# Shaping a helical minibinder for a plasmid stabilization protein

The target is a plasmid stabilization system protein from Gammaproteobacteria.

Target sequence: MPCEIVWLPSAARDVDRLRSCIKSENPLAAQRAAKRIIEGVNIPQENPEAGAPVAGFIDYRVLMLTFGAGEYIIRYRRETVTRVVIIRVSHSKEDNF

Starting 63-residue binder: MEEQKRRLREAAKGLSPRAARFYVDLFDDLTGAGVSPERALQLLASMVRSVRRALAEMYEARQ

Computed backbone of the complex, before any changes:
């Protein structure tokens, strides 16, 4: 049974920021990035254990989504057996935020 | 497509007018990448509902 996906407001803002960073220079890449990220949450929805565990934080996981020469990083937490919370979204070439 | 976008704009305005702009822009990006308008609406309306739920739960936890 697929999990419910809950987006924190911070994760939604992350998506806006990541998409905006490339949109003025490469609108087609911005479109593909949006698709990659939004459809990528199907992975933890169907398999919450797909991401790598985060040391020191039980139930927290990180999923890497390849995109171009880098990857998008989805940080999520399994809140219950049927609920996954998307906490942050970042790109591999960003500083932590 | 206009109907799906209108529904998304109205749902997102419940959060804020700025949120409506964000979700409509995201809808345009998804459909521009080849996602059907029906699927794009499904994904983004679900996202709007989950953000609203998360905000409501934060307010209730302060009680």
């Amino acid at each position: 049974m697929p999990c419910e996906i809950v987006w924190l407001p911070s994760a939604a803002r992350d998506v806006d920021r990541l998409r905006s960073c490339i949109k003025s220079e490469n609108p087609l890449a911005a479109q593909r990035a949006a698709k990659r990220i939004i459809e990528g949450v199907n992975i933890p929805q169907e398999n919450p254990e797909a991401g790598a565990p985060v040391a020191g934080f039980i139930d927290y996981r990180v999923l890497m989504l390849t995109f171009g020469a880098g990857e998008y990083i989805i940080r999520y937490r399994r809140e219950t057996v049927t609920r996954v919370v998307i906490i942050r979204v970042s790109h591999s070439k960003e500083d932590n935020f | 497509m206009e109907e799906q976008k209108r529904r998304l704009r109205e749902a997102a305005k419940g959060l804020s007018p700025r949120a409506a702009r964000f979700y409509v822009d995201l809808f345009d990006d998804l459909t521009g990448a080849g996602v059907s308008p029906e699927r794009a609406l499904q994904l983004l309306a679900s996202m709007v509902r989950s953000v609203r739920r998360a905000l409501a739960e934060m307010y209730e936890a302060r009680q």

The site combines helical surface with a stretch of strand. Binder helix 2 lies across target V15, A34 and I38, beside the charged R19 and K23. Binder helix 3 follows the target strand from E4 to W7 and reaches P9.

All structures, and all verdicts on whether binding rises, falls or holds, are computed rather than measured. Each round mutates the template, meaning the best design so far.

## Round 1: L26E+G32L+A33S+R53D

Binder L26 rests on target V15, G32 grazes target Q31, A33 meets target Q31 and K35, and R53 pairs with target E4. Introduced into the template, these mutations produce a large predicted loss in binding.

No reliable bound arrangement emerges. Placing a charge against hydrophobic target V15 may be costly, as may facing target E4 with another acid.

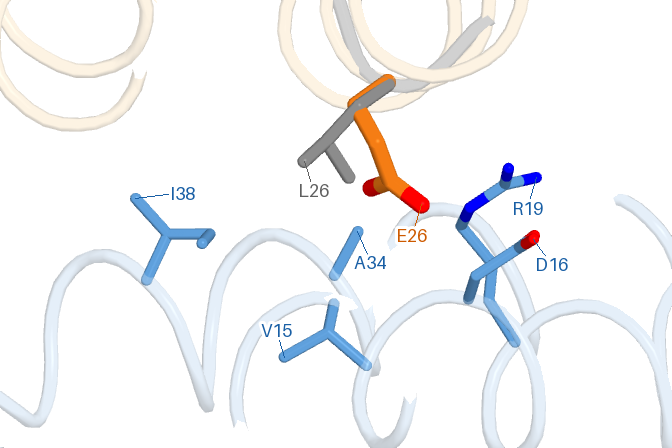
L26E overlaid on the template's pose, with the old side chain gray, the new one orange, and target V15, D16, R19, A34 and I38 blue. The close-ups each come from a single predicted structure, whose polar contacts are dashed; some don't hold up in repeat predictions, and the text doesn't count them.

## Round 2: D29S

Binder D29 forms salt bridges with target R19 and K23 and leans on Q31. As a variant of the template, D29S is predicted to be a weaker binder.

Serine only brushes target Q31, and binder L30 loses contact with target A34. The lost charge pairing is the likely cause.

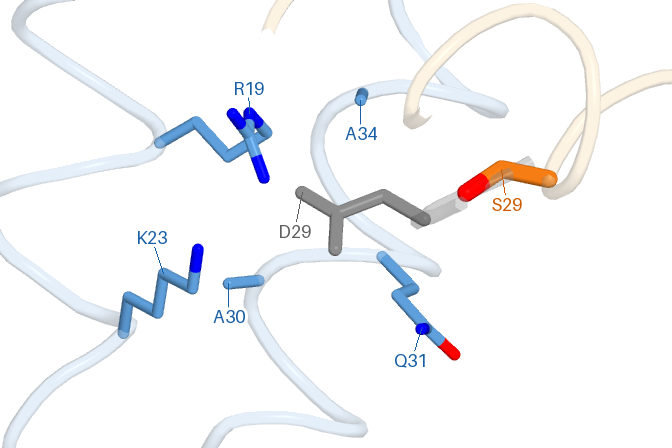
D29S with target R19, K23, A30, Q31 and A34.

## Round 3: S46N

Binder S46, in helix 3, has no lasting target contact. As far as predicted binding goes, S46N is neutral and is not kept.

Asparagine hydrogen-bonds to the backbone of target I5, and binder R18 pairs with target D16. These polar contacts may only repay the cost of displacing water.

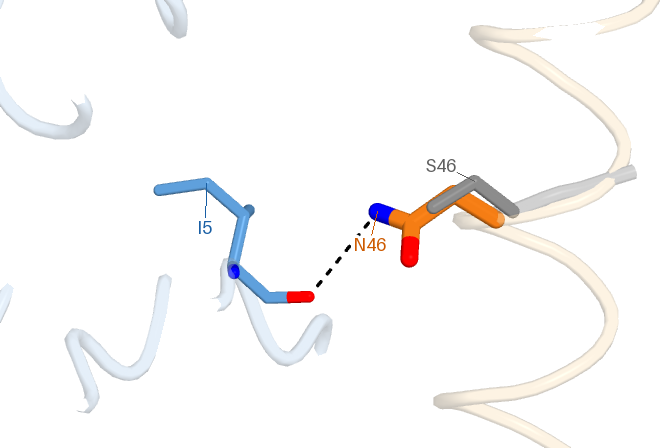
S46N with target I5.

## Round 4: A11L+A33G+L43I+M47F

Binder A11 is off the interface, A33 meets target Q31 and K35, L43 touches target I38, and M47 lies against target W7 and A12. Together, the mutations lower computed binding.

G33 retains only glancing contact, while I43 and F47 both touch target I38. Binder S50 shifts its backbone hydrogen bond from target W7 to I5, and binder V51 leaves target P9. The rigid ring may displace helix 3, and glycine may loosen helix 2.

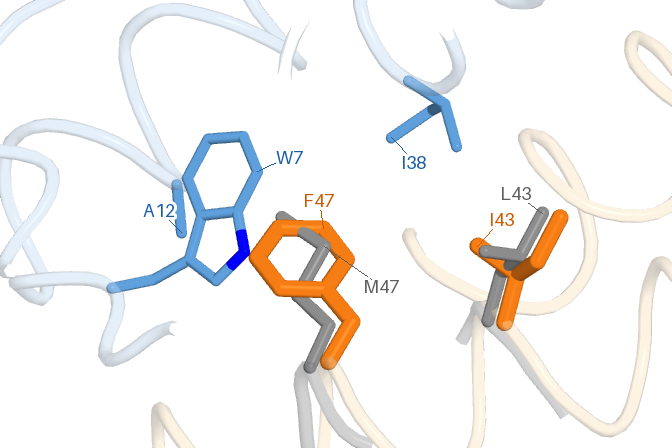
M47F and L43I with target W7, A12 and I38.

## Round 5: D29F

Binder D29 pairs with target R19 and K23. The D29F variant is predicted to be a far weaker binder.

It cannot be placed reliably on the target. Like serine, phenylalanine removes the charge, and its bulk probably suits this polar patch even less.

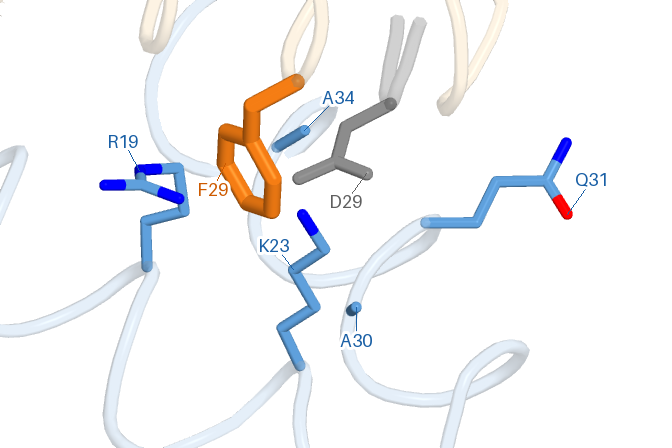
D29F with target R19, K23, A30, Q31 and A34.

## Round 6: M47F+S50T+R52L

Binder M47 contacts target W7 and A12, S50 touches target V6 and bonds to the W7 backbone, and R52 has no steady partner. For modelled binding, the combination is detrimental.

F47 adds target I38, T50 preserves serine's contacts, and L52 stays unengaged. The contacts do not explain the loss.

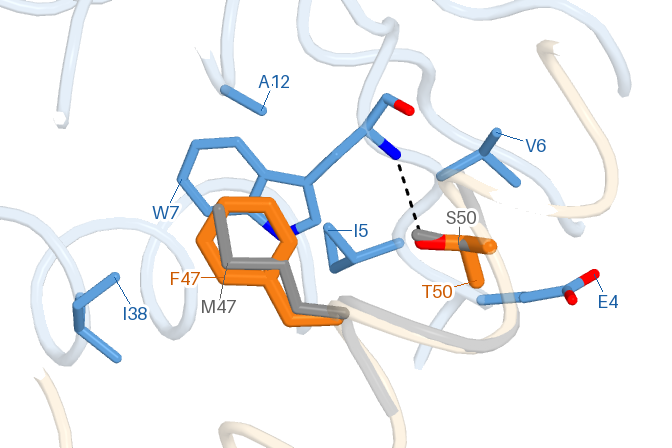
M47F and S50T with target E4, I5, V6, W7, A12 and I38.

## Round 7: A33G+M47F+V51T+A56M

Binder A33 meets target Q31 and K35, M47 and V51 together cover target W7, P9 and A12, and A56 has no steady partner. In the template, this set produces a large predicted drop in binding.

No dependable complex results. A33G and M47F recur from earlier losses, which makes them suspects, though neither is tested alone.

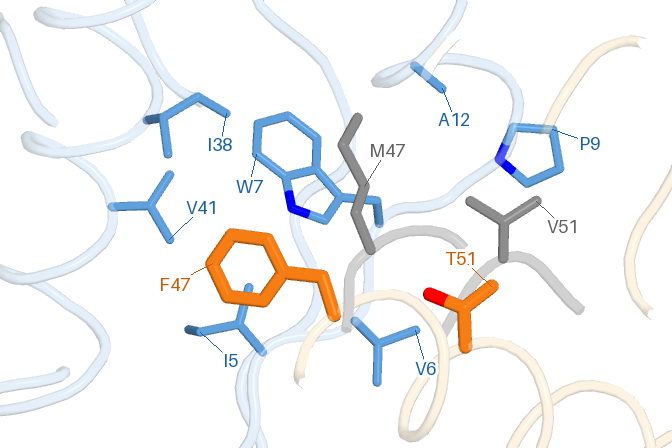
M47F and V51T with target residues including W7, P9, A12 and I38.

## Round 8: L43K+S46N+S50T

Binder L43 touches target I38, S46 is unengaged, and S50 contacts target V6 and the W7 backbone. This variant is predicted to bind more strongly and becomes the template.

K43 still lies against target I38 and adds a hydrogen bond to target N42, a natural fit for lysine's greasy stem and polar tip. N46 bonds to the target I5 backbone, T50 keeps serine's contacts, and binder R49 gains a salt bridge with target E4. Since S46N alone is neutral, the gain probably requires at least one of its companions.

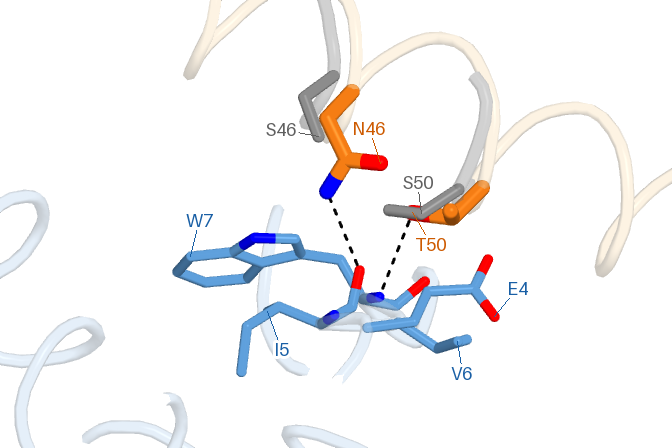
S50T and S46N with target E4, I5, V6 and W7.

## Round 9: F22Y+V35K+K43S+T50V

Binder F22 covers target V15 and D16, V35 touches target K35, K43 engages target I38 and N42, and T50 bonds to the target W7 backbone. For predicted binding, these mutations are strongly detrimental.

The bound geometry is uncertain. Plausibly, the new lysine repels target K35, serine falls short of target N42, and valine lacks the hydroxyl needed at the strand.

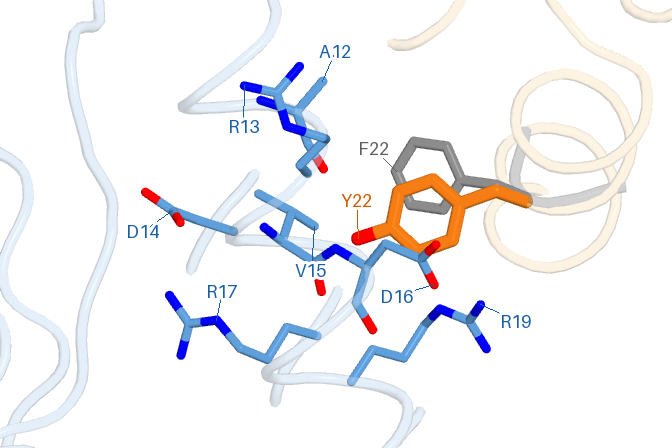
F22Y overlaid on the template's pose, with target residues including A12, V15, D16 and R19.

## Round 10: A54V

Binder A54, late in helix 3, touches target P9. Introduced into the template, A54V produces a computed gain in binding and is carried forward.

Valine contacts both target L8 and P9. Its extra methyl groups probably fit this hydrophobic patch more snugly.

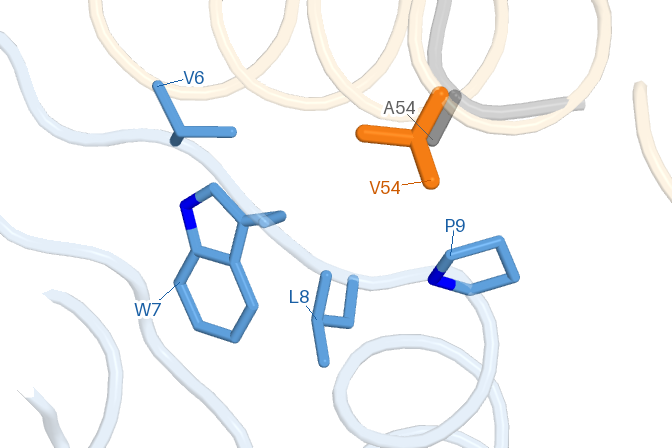
A54V with target V6, W7, L8 and P9.

## Round 11: E38A

Binder E38, early in helix 3, makes no persistent target contact. The E38A variant is expected to bind about equally well, and the template stands.

Alanine is likewise unengaged, so this charge seems unimportant to the interface.

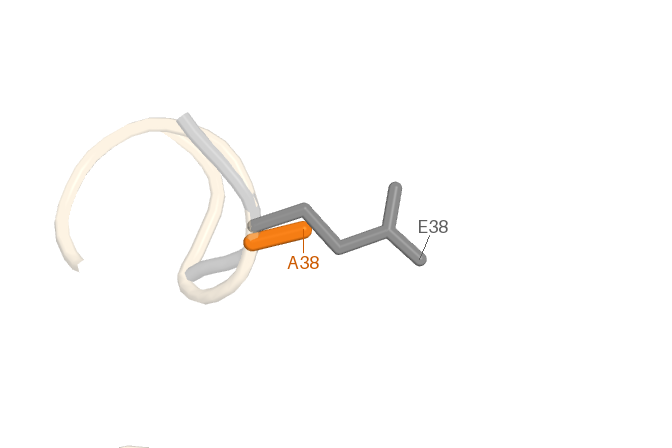
E38A, with no target residue near enough to draw.

## Round 12: V51T

Binder V51 sits against target W7 and P9. As far as modelled binding goes, V51T is neutral and is not kept.

Threonine retains target W7 but loses P9. Its valine-like shape apparently suffices.

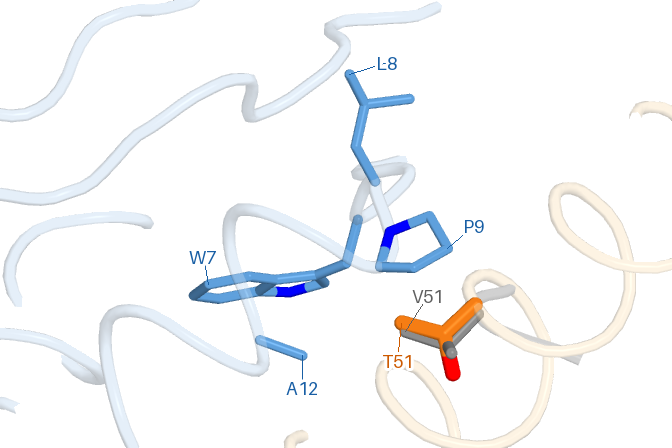
V51T with target W7, L8, P9 and A12.

## Round 13: L26W+A33Y+K43Y+R53Y

Binder L26 touches target V15, A33 meets target Q31 and K35, K43 bonds to target N42 and here also Q45, and R53 pairs with target E4. Introducing these aromatics produces a large predicted loss in binding.

W26 spreads onto target R19, A34, I37 and I38, and Y33 adds target R32. However, Y43 loses lysine's hydrogen bonds and Y53 loses the salt bridge. Broader contact apparently cannot offset crowding or lost polar pairing.

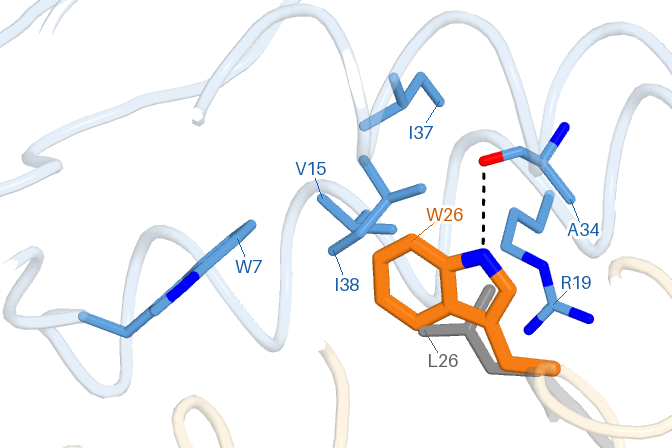
L26W with target W7, V15, R19, A34, I37 and I38.

## Round 14: Q4E+L55E+E57D+M58I

Binder L55 rests on target P9, which M58 only skims, while binder Q4 and E57 have no steady partners in this template. The variant is a stronger predicted binder and becomes the template.

E55 still touches target P9, and the other three make no lasting contact. The contacts leave the gain unexplained, although added negative charge could contribute.

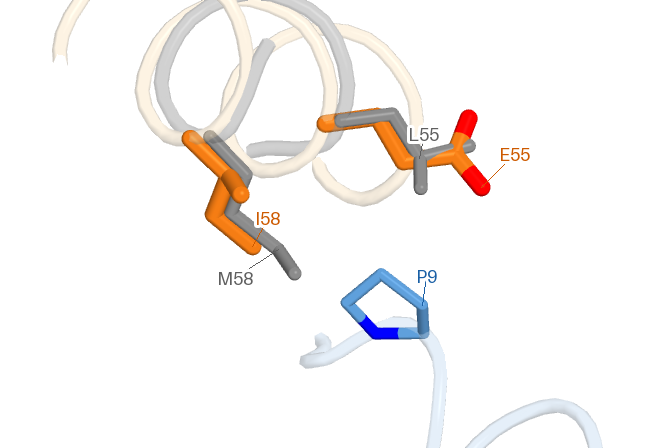
L55E and M58I with target P9.

## Round 15: F22L+L26K+R49E+E55G

Binder F22 and L26 share target V15, R49 pairs with target E4, and E55 touches target P9. For computed binding, this set is strongly detrimental.

No trustworthy placement is found. As in round 1, position 26 brings a charge to hydrophobic surface, and an acid replaces a partner of target E4. Either could hurt.

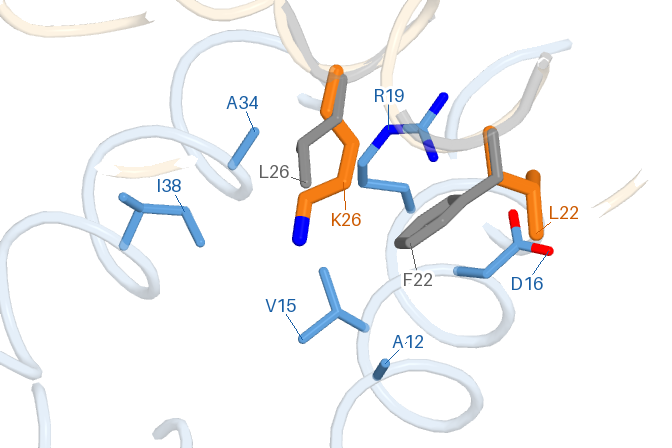
L26K and F22L overlaid on the template's pose, with target A12, V15, D16, R19, A34 and I38.

## Round 16: K43F+M47F+V54A

Binder K43 engages target I38 and N42, M47 contacts target W7, A12 and V15, and V54 covers target L8 and P9. This variant is predicted to bind far more weakly.

F43 gains target W7 but loses the N42 hydrogen bond, and F47 loses target V15. A54 still reaches both partners, though with less bulk. Reversing round 10 probably contributes, and two rings beside target W7 may crowd each other.

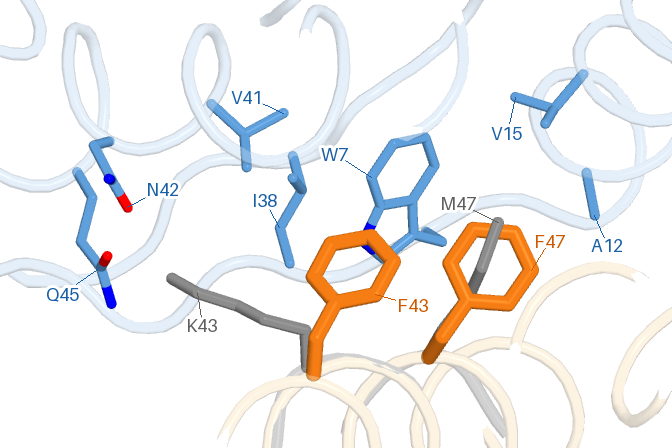
K43F and M47F with target residues including W7, A12, V15, I38 and N42.

## The resulting design

The best design is the round 14 template, carrying Q4E+L43K+S46N+S50T+A54V+L55E+E57D+M58I. It is predicted to bind far better than the start, with a confidently modelled interface.

Final sequence: MEEEKRRLREAAKGLSPRAARFYVDLFDDLTGAGVSPERALQKLANMVRTVRRVEADIYEARQ

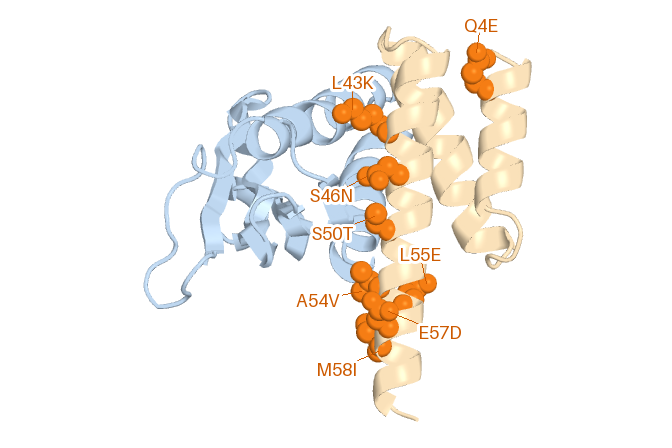
The final complex, with the target pale blue, the binder pale orange and the mutated side chains as orange spheres.

## What this target wants

On binder helix 2, the predictions favor hydrophobic F22, L26 and L30 over target V15, A34 and I38, a small alanine at 33, and an acid at 29 facing target R19 and K23. The case for D29 is clearest, because it rests on single mutations.

On helix 3, they favor valine at 54 against target L8 and P9, flexible methionine at 47, and valine or threonine at 51. Binder K43, N46 and T50 are favored as a group, hydrogen-bonding to target N42 and the strand backbone, while binder R49 and R53 pair with target E4.

The predictions argue against removing the charge at 29. With less certainty, since these mutations only occur in combinations, they also disfavor a charge at 26, aromatic rings at 43 or 47, and acids facing target E4.